# A nanobody against the response regulator PilH

The starting design is a 124-residue nanobody modelled against a probable type IV pilus response regulatory protein, PilH, from Gammaproteobacteria.

Target: MARILLIEDSPTDRAVFTQWLQKAGYEVLAVDNAEDGLKLAREQLPNLILMDVVLPGMSGFQATRALSRDEATRHIPVLIISTKNMEADRVWGMRQGATDYIVKPPREDELIARVNQLVG

Starting design: EVQLVESGGRLVRTGGSLRLSCAASGFTSSIYVMGWFRQAPGKEREVVAAIDTDGDDTWHADFVKGRFTISRDNAKNTVYLQMNSLKPEDTAVYYCAAFVFYRRGTANVLEDYWGQGTQVTVSS

The two are predicted to dock like this:
């Protein structure tokens, strides 16, 4: 069973995304801030990280960069999910080491298809 | 014993309105998010709407935006789904769900609880 780390501070987004992923057969670990997410990524070595950008404290862009620079976690694909919908935001996320970028709100089929490809 | 009890499902005409309610009882942990899901015959269960504990964070599926509204009575641990401009395509069993997040070390782990469902039928 593949394990997904979800880093998301919105309660309803966190619940909905978790429900979708669990229905698709994934184990989900969720945190509401990037600092806990970085720690959990090292400890649990998930198969994929779903990263919101707008987070309290450290941003998802900063967290993505930190993951890409850490030898223990840089192999883990990062899918950014964000309300930030400008091309410059996508380019910046990819420069931080993200593997892919989805603009919120995603459709269920869109999110699960992208996750399947990245875990795959 | 943990229970989610839906009520309010019935037969209504196209264009009509209906209000579903869901009462939660028996939870020893705080319910973090409650929501409404629906399942039509031969289809997968799909999320309709969700609301957090304070009512500040809500989520509505695109296919119901503008027609359905989730709301919450915090004093009664009860959520509502106001359904307006009903269409035959809205015919389904509607399920209430409660999501409890438990902290396990650093992570939050989701446990979900489901009601028995209430039938909504929208006639032509």
């Amino acid at each position: 069973m593949a394990r997904i780390l979800l880093i998301e501070d919105s309660p309803t987004d966190r619940a909905v995304f978790t429900q979708w992923l669990q229905k698709a057969g994934y184990e989900v670990l969720a945190v509401d801030n990037a600092e806990d997410g970085l720690k959990l990524a090292r400890e649990q070595l998930p198969n994929l990280i779903l990263m919101d950008v707008v987070l309290p404290g450290m941003s998802g862009f900063q967290a993505t960069r930190a993951l890409s620079r850490d030898e223990a976690t840089r192999h883990i694909p990062v899918l950014i999910i964000s309300t930030k919908n400008m091309e410059a935001d996508r380019v910046w996320g990819m420069r931080q080491g993200a593997t892919d970028y989805i603009v919120k709100p995603p459709r269920e089929d869109e999110l699960i298809a992208r996750v399947n490809q990245l875990v795959g | 014993e943990v229970q989610l009890v839906e009520s309010g499902g019935r037969l209504v005409r196209t264009g009509g309105s209906l209000r579903l309610s869901c009462a939660a009882s028996g939870f020893t942990s705080s319910i973090y998010v409650m929501g409404w899901f629906r399942q039509a015959p031969g289809k997968e269960r799909e999320v309709v709407a969700a609301i957090d504990t304070d009512g500040d964070d809500t989520w509505h599926a695109d296919f119901v935006k503008g027609r359905f509204t989730i709301s919450r009575d915090n004093a009664k641990n009860t959520v509502y789904l106001q359904m307006n401009s009903l269409k035959p395509e809205d015919t389904a069993v509607y399920y209430c769900a409660a999501f409890v997040f438990y902290r396990r070390g650093t992570a939050n782990v989701l446990e979900d609880y489901w009601g028995q469902g209430t039938q909504v039928t929208v006639s032509s």

Numbering is sequential along each chain and follows no antibody scheme. The binder sits mainly along the target's first helix, from Pro11 to Lys23. Its CDR1 and CDR2 loops gather near the start of that helix, while framework residues and part of CDR3 lie farther along. CDR3 also reaches a target strand at Leu29 and Ala30, and a second helix at Asp36.

Every structure here is predicted and every binding outcome inferred from those predictions, with nothing measured. Each candidate is built on and compared with the baseline, the best design so far.

## CDR1 and CDR2 at the start of the first helix

The variant with valine 33 to isoleucine and isoleucine 51 to tyrosine is thought to leave the binder far less able to bind. Binder Val33 rests against target Pro11, Thr12 and Ala15, while Ile51 only grazes target Thr12. Both substitutions add bulk and may crowd the site, but the candidate has no reliable pose to confirm this. Neither is kept.

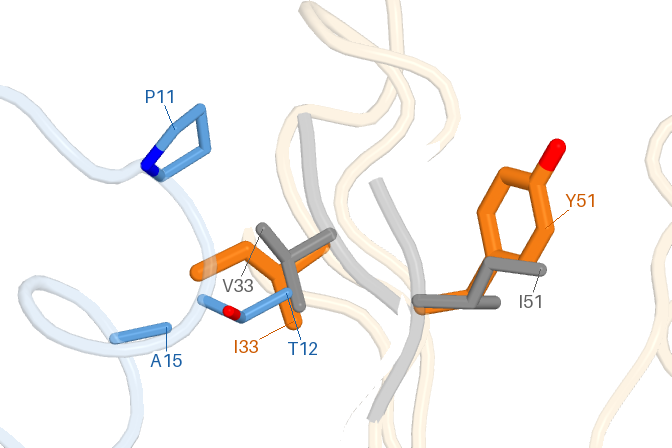
Valine 33 to isoleucine and isoleucine 51 to tyrosine are overlaid on the baseline pose, with old side chains gray, new ones orange, and target Pro11, Thr12 and Ala15 blue. Throughout, dashed lines are the polar contacts of just the one model drawn; the discussion ignores those that don't recur across predictions.

The candidate with aspartate 52 to valine and aspartate 57 to histidine is predicted to bind much worse. Binder Asp52 touches target Pro11, and Asp57 hydrogen-bonds to target Ser10 and Thr12, including the Thr12 backbone. A small carboxylate suits the exposed amides at the start of a helix, so its loss is a plausible cause, though no dependable pose emerges. The baseline stands.

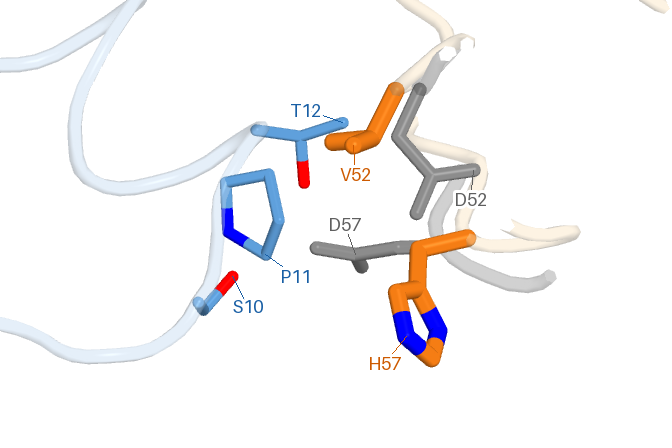
Aspartate 52 to valine and aspartate 57 to histidine are overlaid on the baseline pose near target Ser10, Pro11 and Thr12.

## CDR3 and CDR2 across the strand and helices

Once alanine 107 is changed to glycine, the predicted interaction is severely undermined. In CDR3, Ala107 lays its methyl group against target Leu29. Glycine removes that group and frees the backbone, and either effect could explain why the candidate cannot be placed with confidence. Alanine stays.

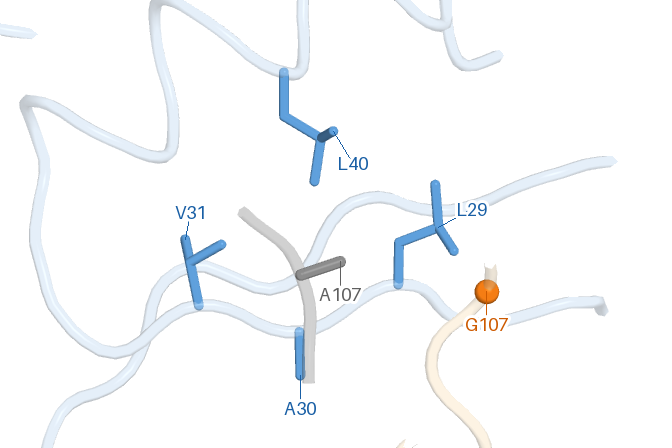
Alanine 107 to glycine is overlaid on the baseline pose beside target Leu29, Ala30, Val31 and Leu40.

In this model, tryptophan 59 to histidine with phenylalanine 99 to arginine appears to leave the binder far worse at binding. Trp59 in CDR2 meets target Trp20, and Phe99 in CDR3 covers target Ala15 and Gln19. The candidate has no convincing pose, perhaps because both substitutions trade nonpolar surface for polar groups. Both are dropped.

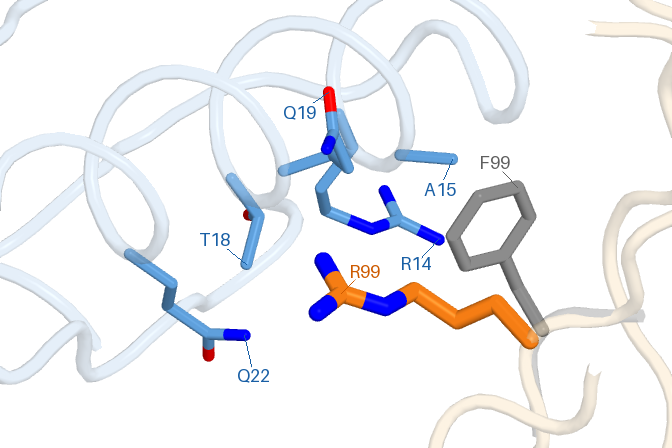
Phenylalanine 99 to arginine is overlaid on the baseline pose among target Ala15, Thr18 and Gln19.

The binder is altered by threonine 106 to leucine, and its predicted grip tightens. Thr106 in CDR3 touches target Asp36, whereas leucine lies against Lys39 and Leu40 on the same helix. The longer nonpolar side chain probably suits Leu40 and the hydrocarbon stem of Lys39. Leu106 enters the baseline.

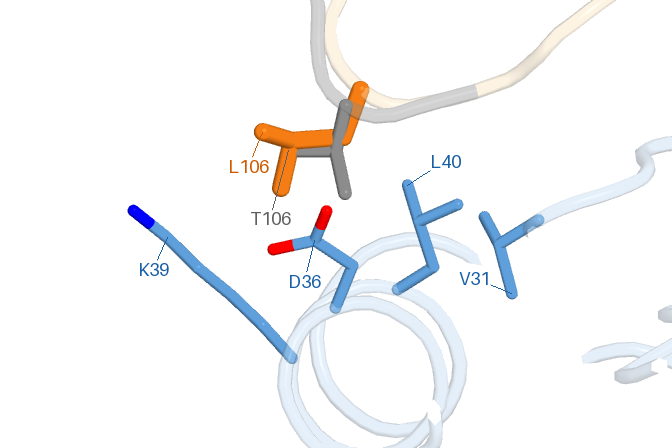
Threonine 106 to leucine is shown with target Val31, Asp36, Lys39 and Leu40.

Grafting arginine 104 to isoleucine and leucine 106 to aspartate onto the baseline greatly loosens its modelled grip. Binder Arg104 forms a salt bridge with target Glu27, which isoleucine cannot make. Aspartate would replace the leucine contact with target Lys39 and Leu40 by a negative charge near target Asp36. Either could be costly, but the pose is too uncertain to tell, and both are discarded.

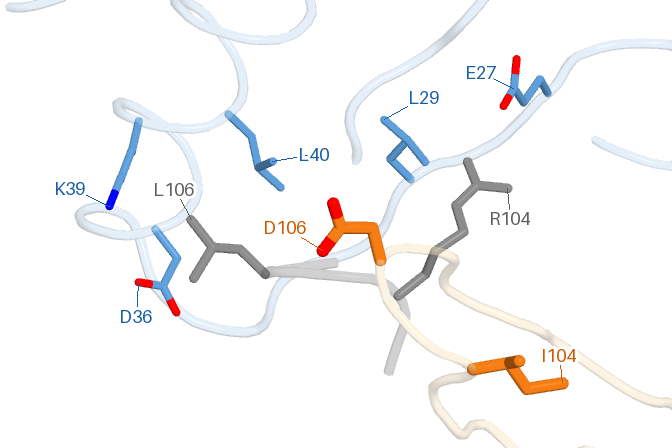
Arginine 104 to isoleucine and leucine 106 to aspartate are overlaid on the baseline pose near target Glu27, Asp36, Lys39 and Leu40.

Alanine 50 to lysine with aspartate 52 to valine is expected to leave the binder much less able to bind. In CDR2, Ala50 sits against target Thr12 and Asp52 against target Pro11. No credible pose results, and lysine may simply be too long for the space. Val52 has now appeared in two poor candidates, though never alone. The baseline is unchanged.

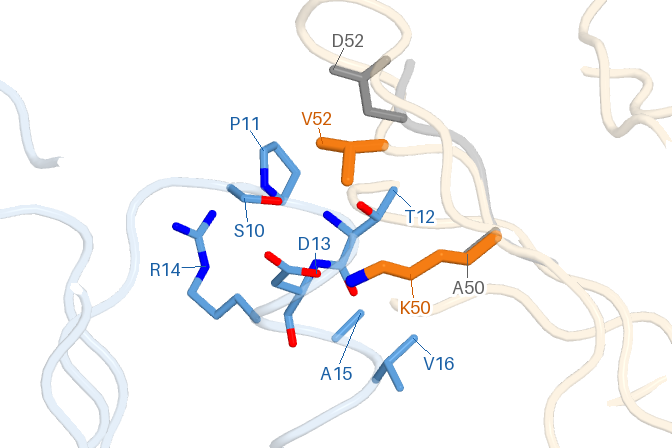
Alanine 50 to lysine and aspartate 52 to valine are overlaid on the baseline pose along target Ser10 to Val16.

The candidate with phenylalanine 99 to aspartate and phenylalanine 101 to tyrosine binds far worse, by prediction. The two baseline rings share target Ala15, with Phe99 also meeting target Gln19 and Phe101 target Arg14. A carboxylate and a hydroxyl may be expensive to bury there, although the candidate yields no trustworthy pose. Both phenylalanines remain.

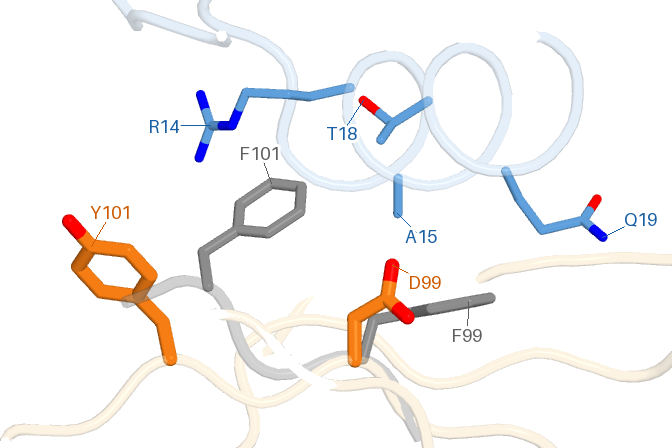
Phenylalanine 99 to aspartate and phenylalanine 101 to tyrosine are overlaid on the baseline pose by target Arg14, Ala15, Thr18 and Gln19.

Once arginine 103 to serine and asparagine 108 to glycine are made in CDR3, the computed interaction is strengthened. Position 103 has no consistent target contact before or after, and position 108 keeps its backbone hydrogen bond to the backbone of target Ala30. The contacts do not explain the gain. Both substitutions are carried forward.

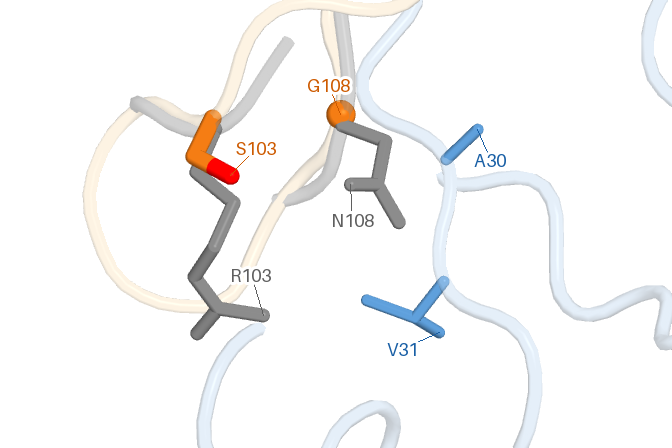
Arginine 103 to serine and asparagine 108 to glycine are shown with target Ala30 and Val31.

In this model, aspartate 52 to glutamate with leucine 106 to isoleucine appears to improve binding. Glu52 keeps the negative charge and the contact with target Pro11. Ile106 holds target Lys39 and Leu40 and adds Asp36, while binder framework Trp114 gains a contact with target Gln19. Broader packing may help, but neither substitution can take the credit alone. Both join the baseline.

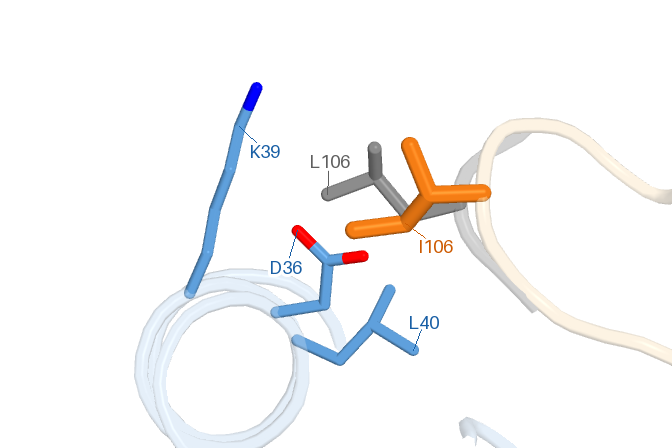
Leucine 106 to isoleucine is shown against target Asp36, Lys39 and Leu40.

## The face of the first helix and its flanks

The binder is altered by tryptophan 59 to glutamine, and its predicted grip loosens sharply. In the current baseline, Trp59 spans target Asp13, Val16 and Trp20, while the candidate cannot be reliably placed. The smaller, neutral glutamine probably gives up that coverage without supplying a strong interaction in exchange. It is not adopted.

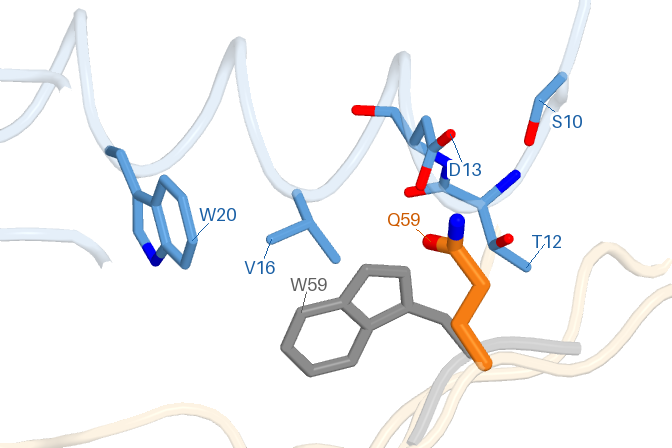
Tryptophan 59 to glutamine is overlaid on the baseline pose near target Asp13, Val16 and Trp20.

Grafting isoleucine 51 to leucine and leucine 110 to phenylalanine onto the baseline greatly weakens its computed grip. Position 51 only brushes target Thr12 either way. In CDR3, Leu110 lies on target Thr18, Gln19 and Gln22, but Phe110 shifts to Arg14, Ala15 and Thr18. Binder Phe101 loses target Ala15 and Thr18, suggesting that the two rings compete for one patch. Neither substitution is retained.

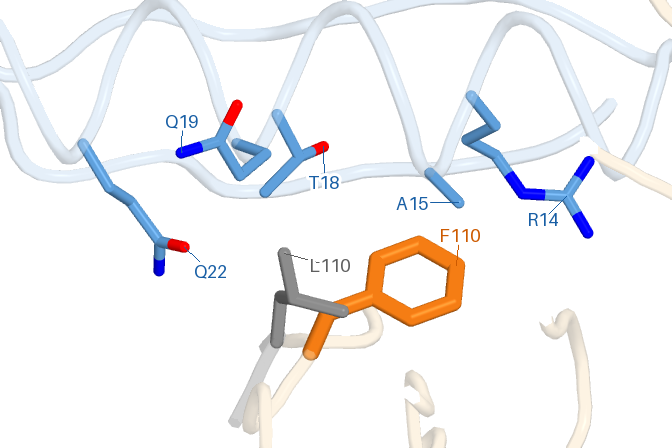
Leucine 110 to phenylalanine is shown with target Arg14, Ala15, Thr18, Gln19 and Gln22.

Phenylalanine 99 to tyrosine with isoleucine 106 to tyrosine is predicted to leave the binder far less able to bind. Both tyrosines keep their predecessors' partners, and Tyr106 adds a hydrogen bond to target Glu43. However, binder Phe101, Ala107 and Trp114 lose target Thr18, Leu29 and Gln19, respectively. The extra bulk seems to cost more in nearby packing than the new bond returns. The pair is set aside.

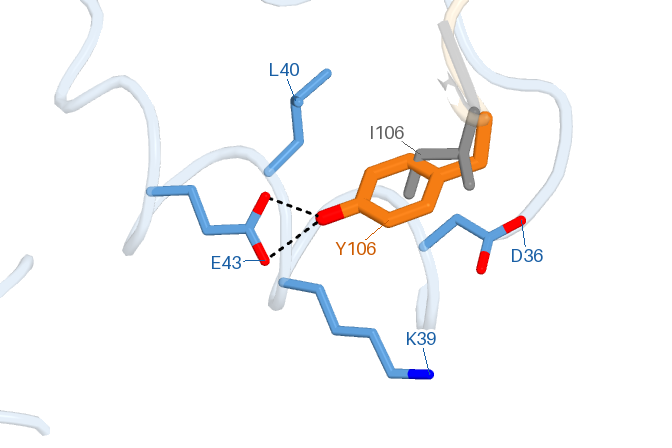
Isoleucine 106 to tyrosine is shown with target Asp36, Lys39, Leu40 and Glu43.

The candidate with glycine 108 to lysine and leucine 110 to lysine is expected to bind worse. Lys108 keeps the backbone bond to target Ala30 and also leans on it. Lys110 stays against target Thr18 and Gln19 and hydrogen-bonds to Gln22, and binder Glu44 gains a salt bridge to target Lys23. Losses elsewhere may outweigh these gains: binder Tyr32 lets go of target Pro11 and Arg14, and Phe101 of target Thr18. The baseline holds.

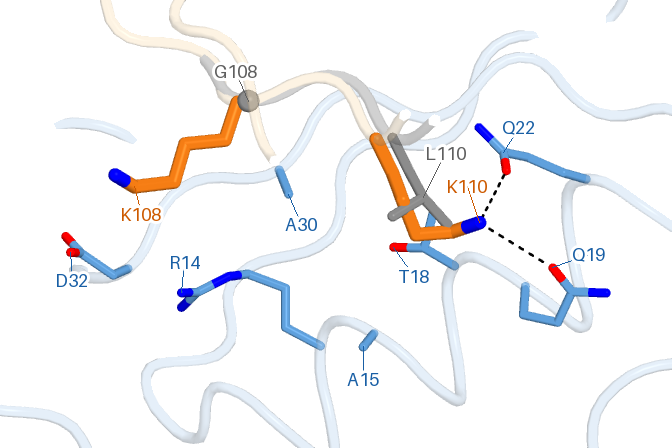
Glycine 108 to lysine and leucine 110 to lysine are shown with target Thr18, Gln19, Gln22 and Ala30.

Once phenylalanine 99 to tryptophan and phenylalanine 101 to tyrosine are made, the modelled interaction is badly undermined. Trp99 keeps target Ala15 but loses Gln19. Where Phe101 covers target Arg14, Ala15 and Thr18, Tyr101 merely skims Arg14 and Ala30. Binder Tyr32 gains packing against target Arg14, but Val47 loses target Trp20, and Leu110 loses target Gln19 and Gln22. The larger rings probably fit the helix poorly and are not kept.

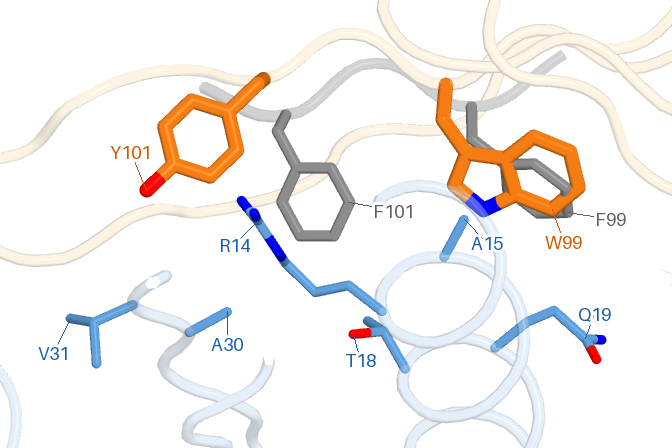
Phenylalanine 99 to tryptophan and phenylalanine 101 to tyrosine are shown with target Arg14, Ala15, Thr18, Gln19 and Ala30.

In this model, tyrosine 32 to asparagine with tryptophan 59 to lysine appears to leave the binder better at binding. In CDR1, Tyr32 touches target Pro11 and hydrogen-bonds to Arg14, whereas Asn32 has no lasting contact. Lys59 gives up target Trp20, keeps Val16, adds Thr12 and forms a salt bridge with Asp13. Binder Phe37 and Val47 lose target Gln19 and Trp20, respectively. The charge pair, which glutamine cannot offer, may outweigh these losses, though lysine is not tested alone. Both substitutions are kept.

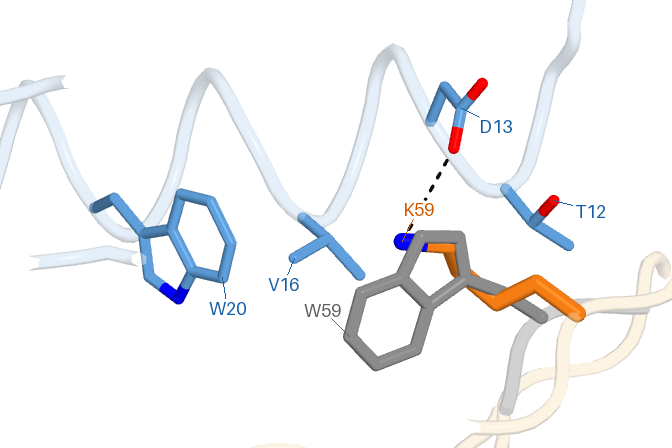
Tryptophan 59 to lysine is shown with target Thr12, Asp13, Val16 and Trp20.

## The whole interface

The best design overall carries Asn32, Glu52, Lys59, Ser103, Ile106 and Gly108. It is predicted to bind far better than the starting design, with a confidently modelled interface.

Final design: EVQLVESGGRLVRTGGSLRLSCAASGFTSSINVMGWFRQAPGKEREVVAAIETDGDDTKHADFVKGRFTISRDNAKNTVYLQMNSLKPEDTAVYYCAAFVFYSRGIAGVLEDYWGQGTQVTVSS

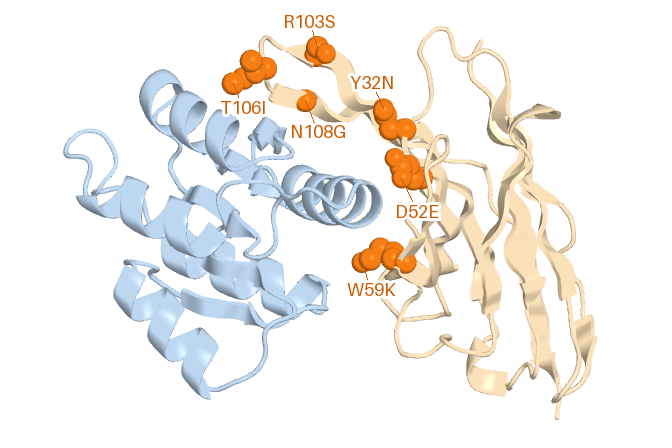
The final complex is shown with the target pale blue, the binder pale orange, and side chains that differ from the start as orange spheres.

At the start of the target's first helix, the predictions favor compact binder residues, Val33 and Ala50, alongside an acidic residue at 52 and the hydrogen-bonding Asp57. At binder position 59 they favor lysine, paired with target Asp13 and tested only together with Asn32. Farther along, binder Phe99, Phe101 and Leu110 supply closely fitted nonpolar cover around target Ala15, Thr18 and Gln19.

Along the target's strand, the favored design pairs binder Arg104 with Glu27, rests binder Ala107 on Leu29, and bonds to Ala30 through the backbone of binder position 108. The second helix appears to prefer a branched aliphatic side chain, leucine or isoleucine, at binder position 106.

The clearest substitutions to avoid are glycine at 107 and glutamine at 59, each tested alone. Paired substitutions also argue, less directly, against charge at 99 and extra bulk at 99, 101, 106 or 110, where larger side chains come with lost packing nearby.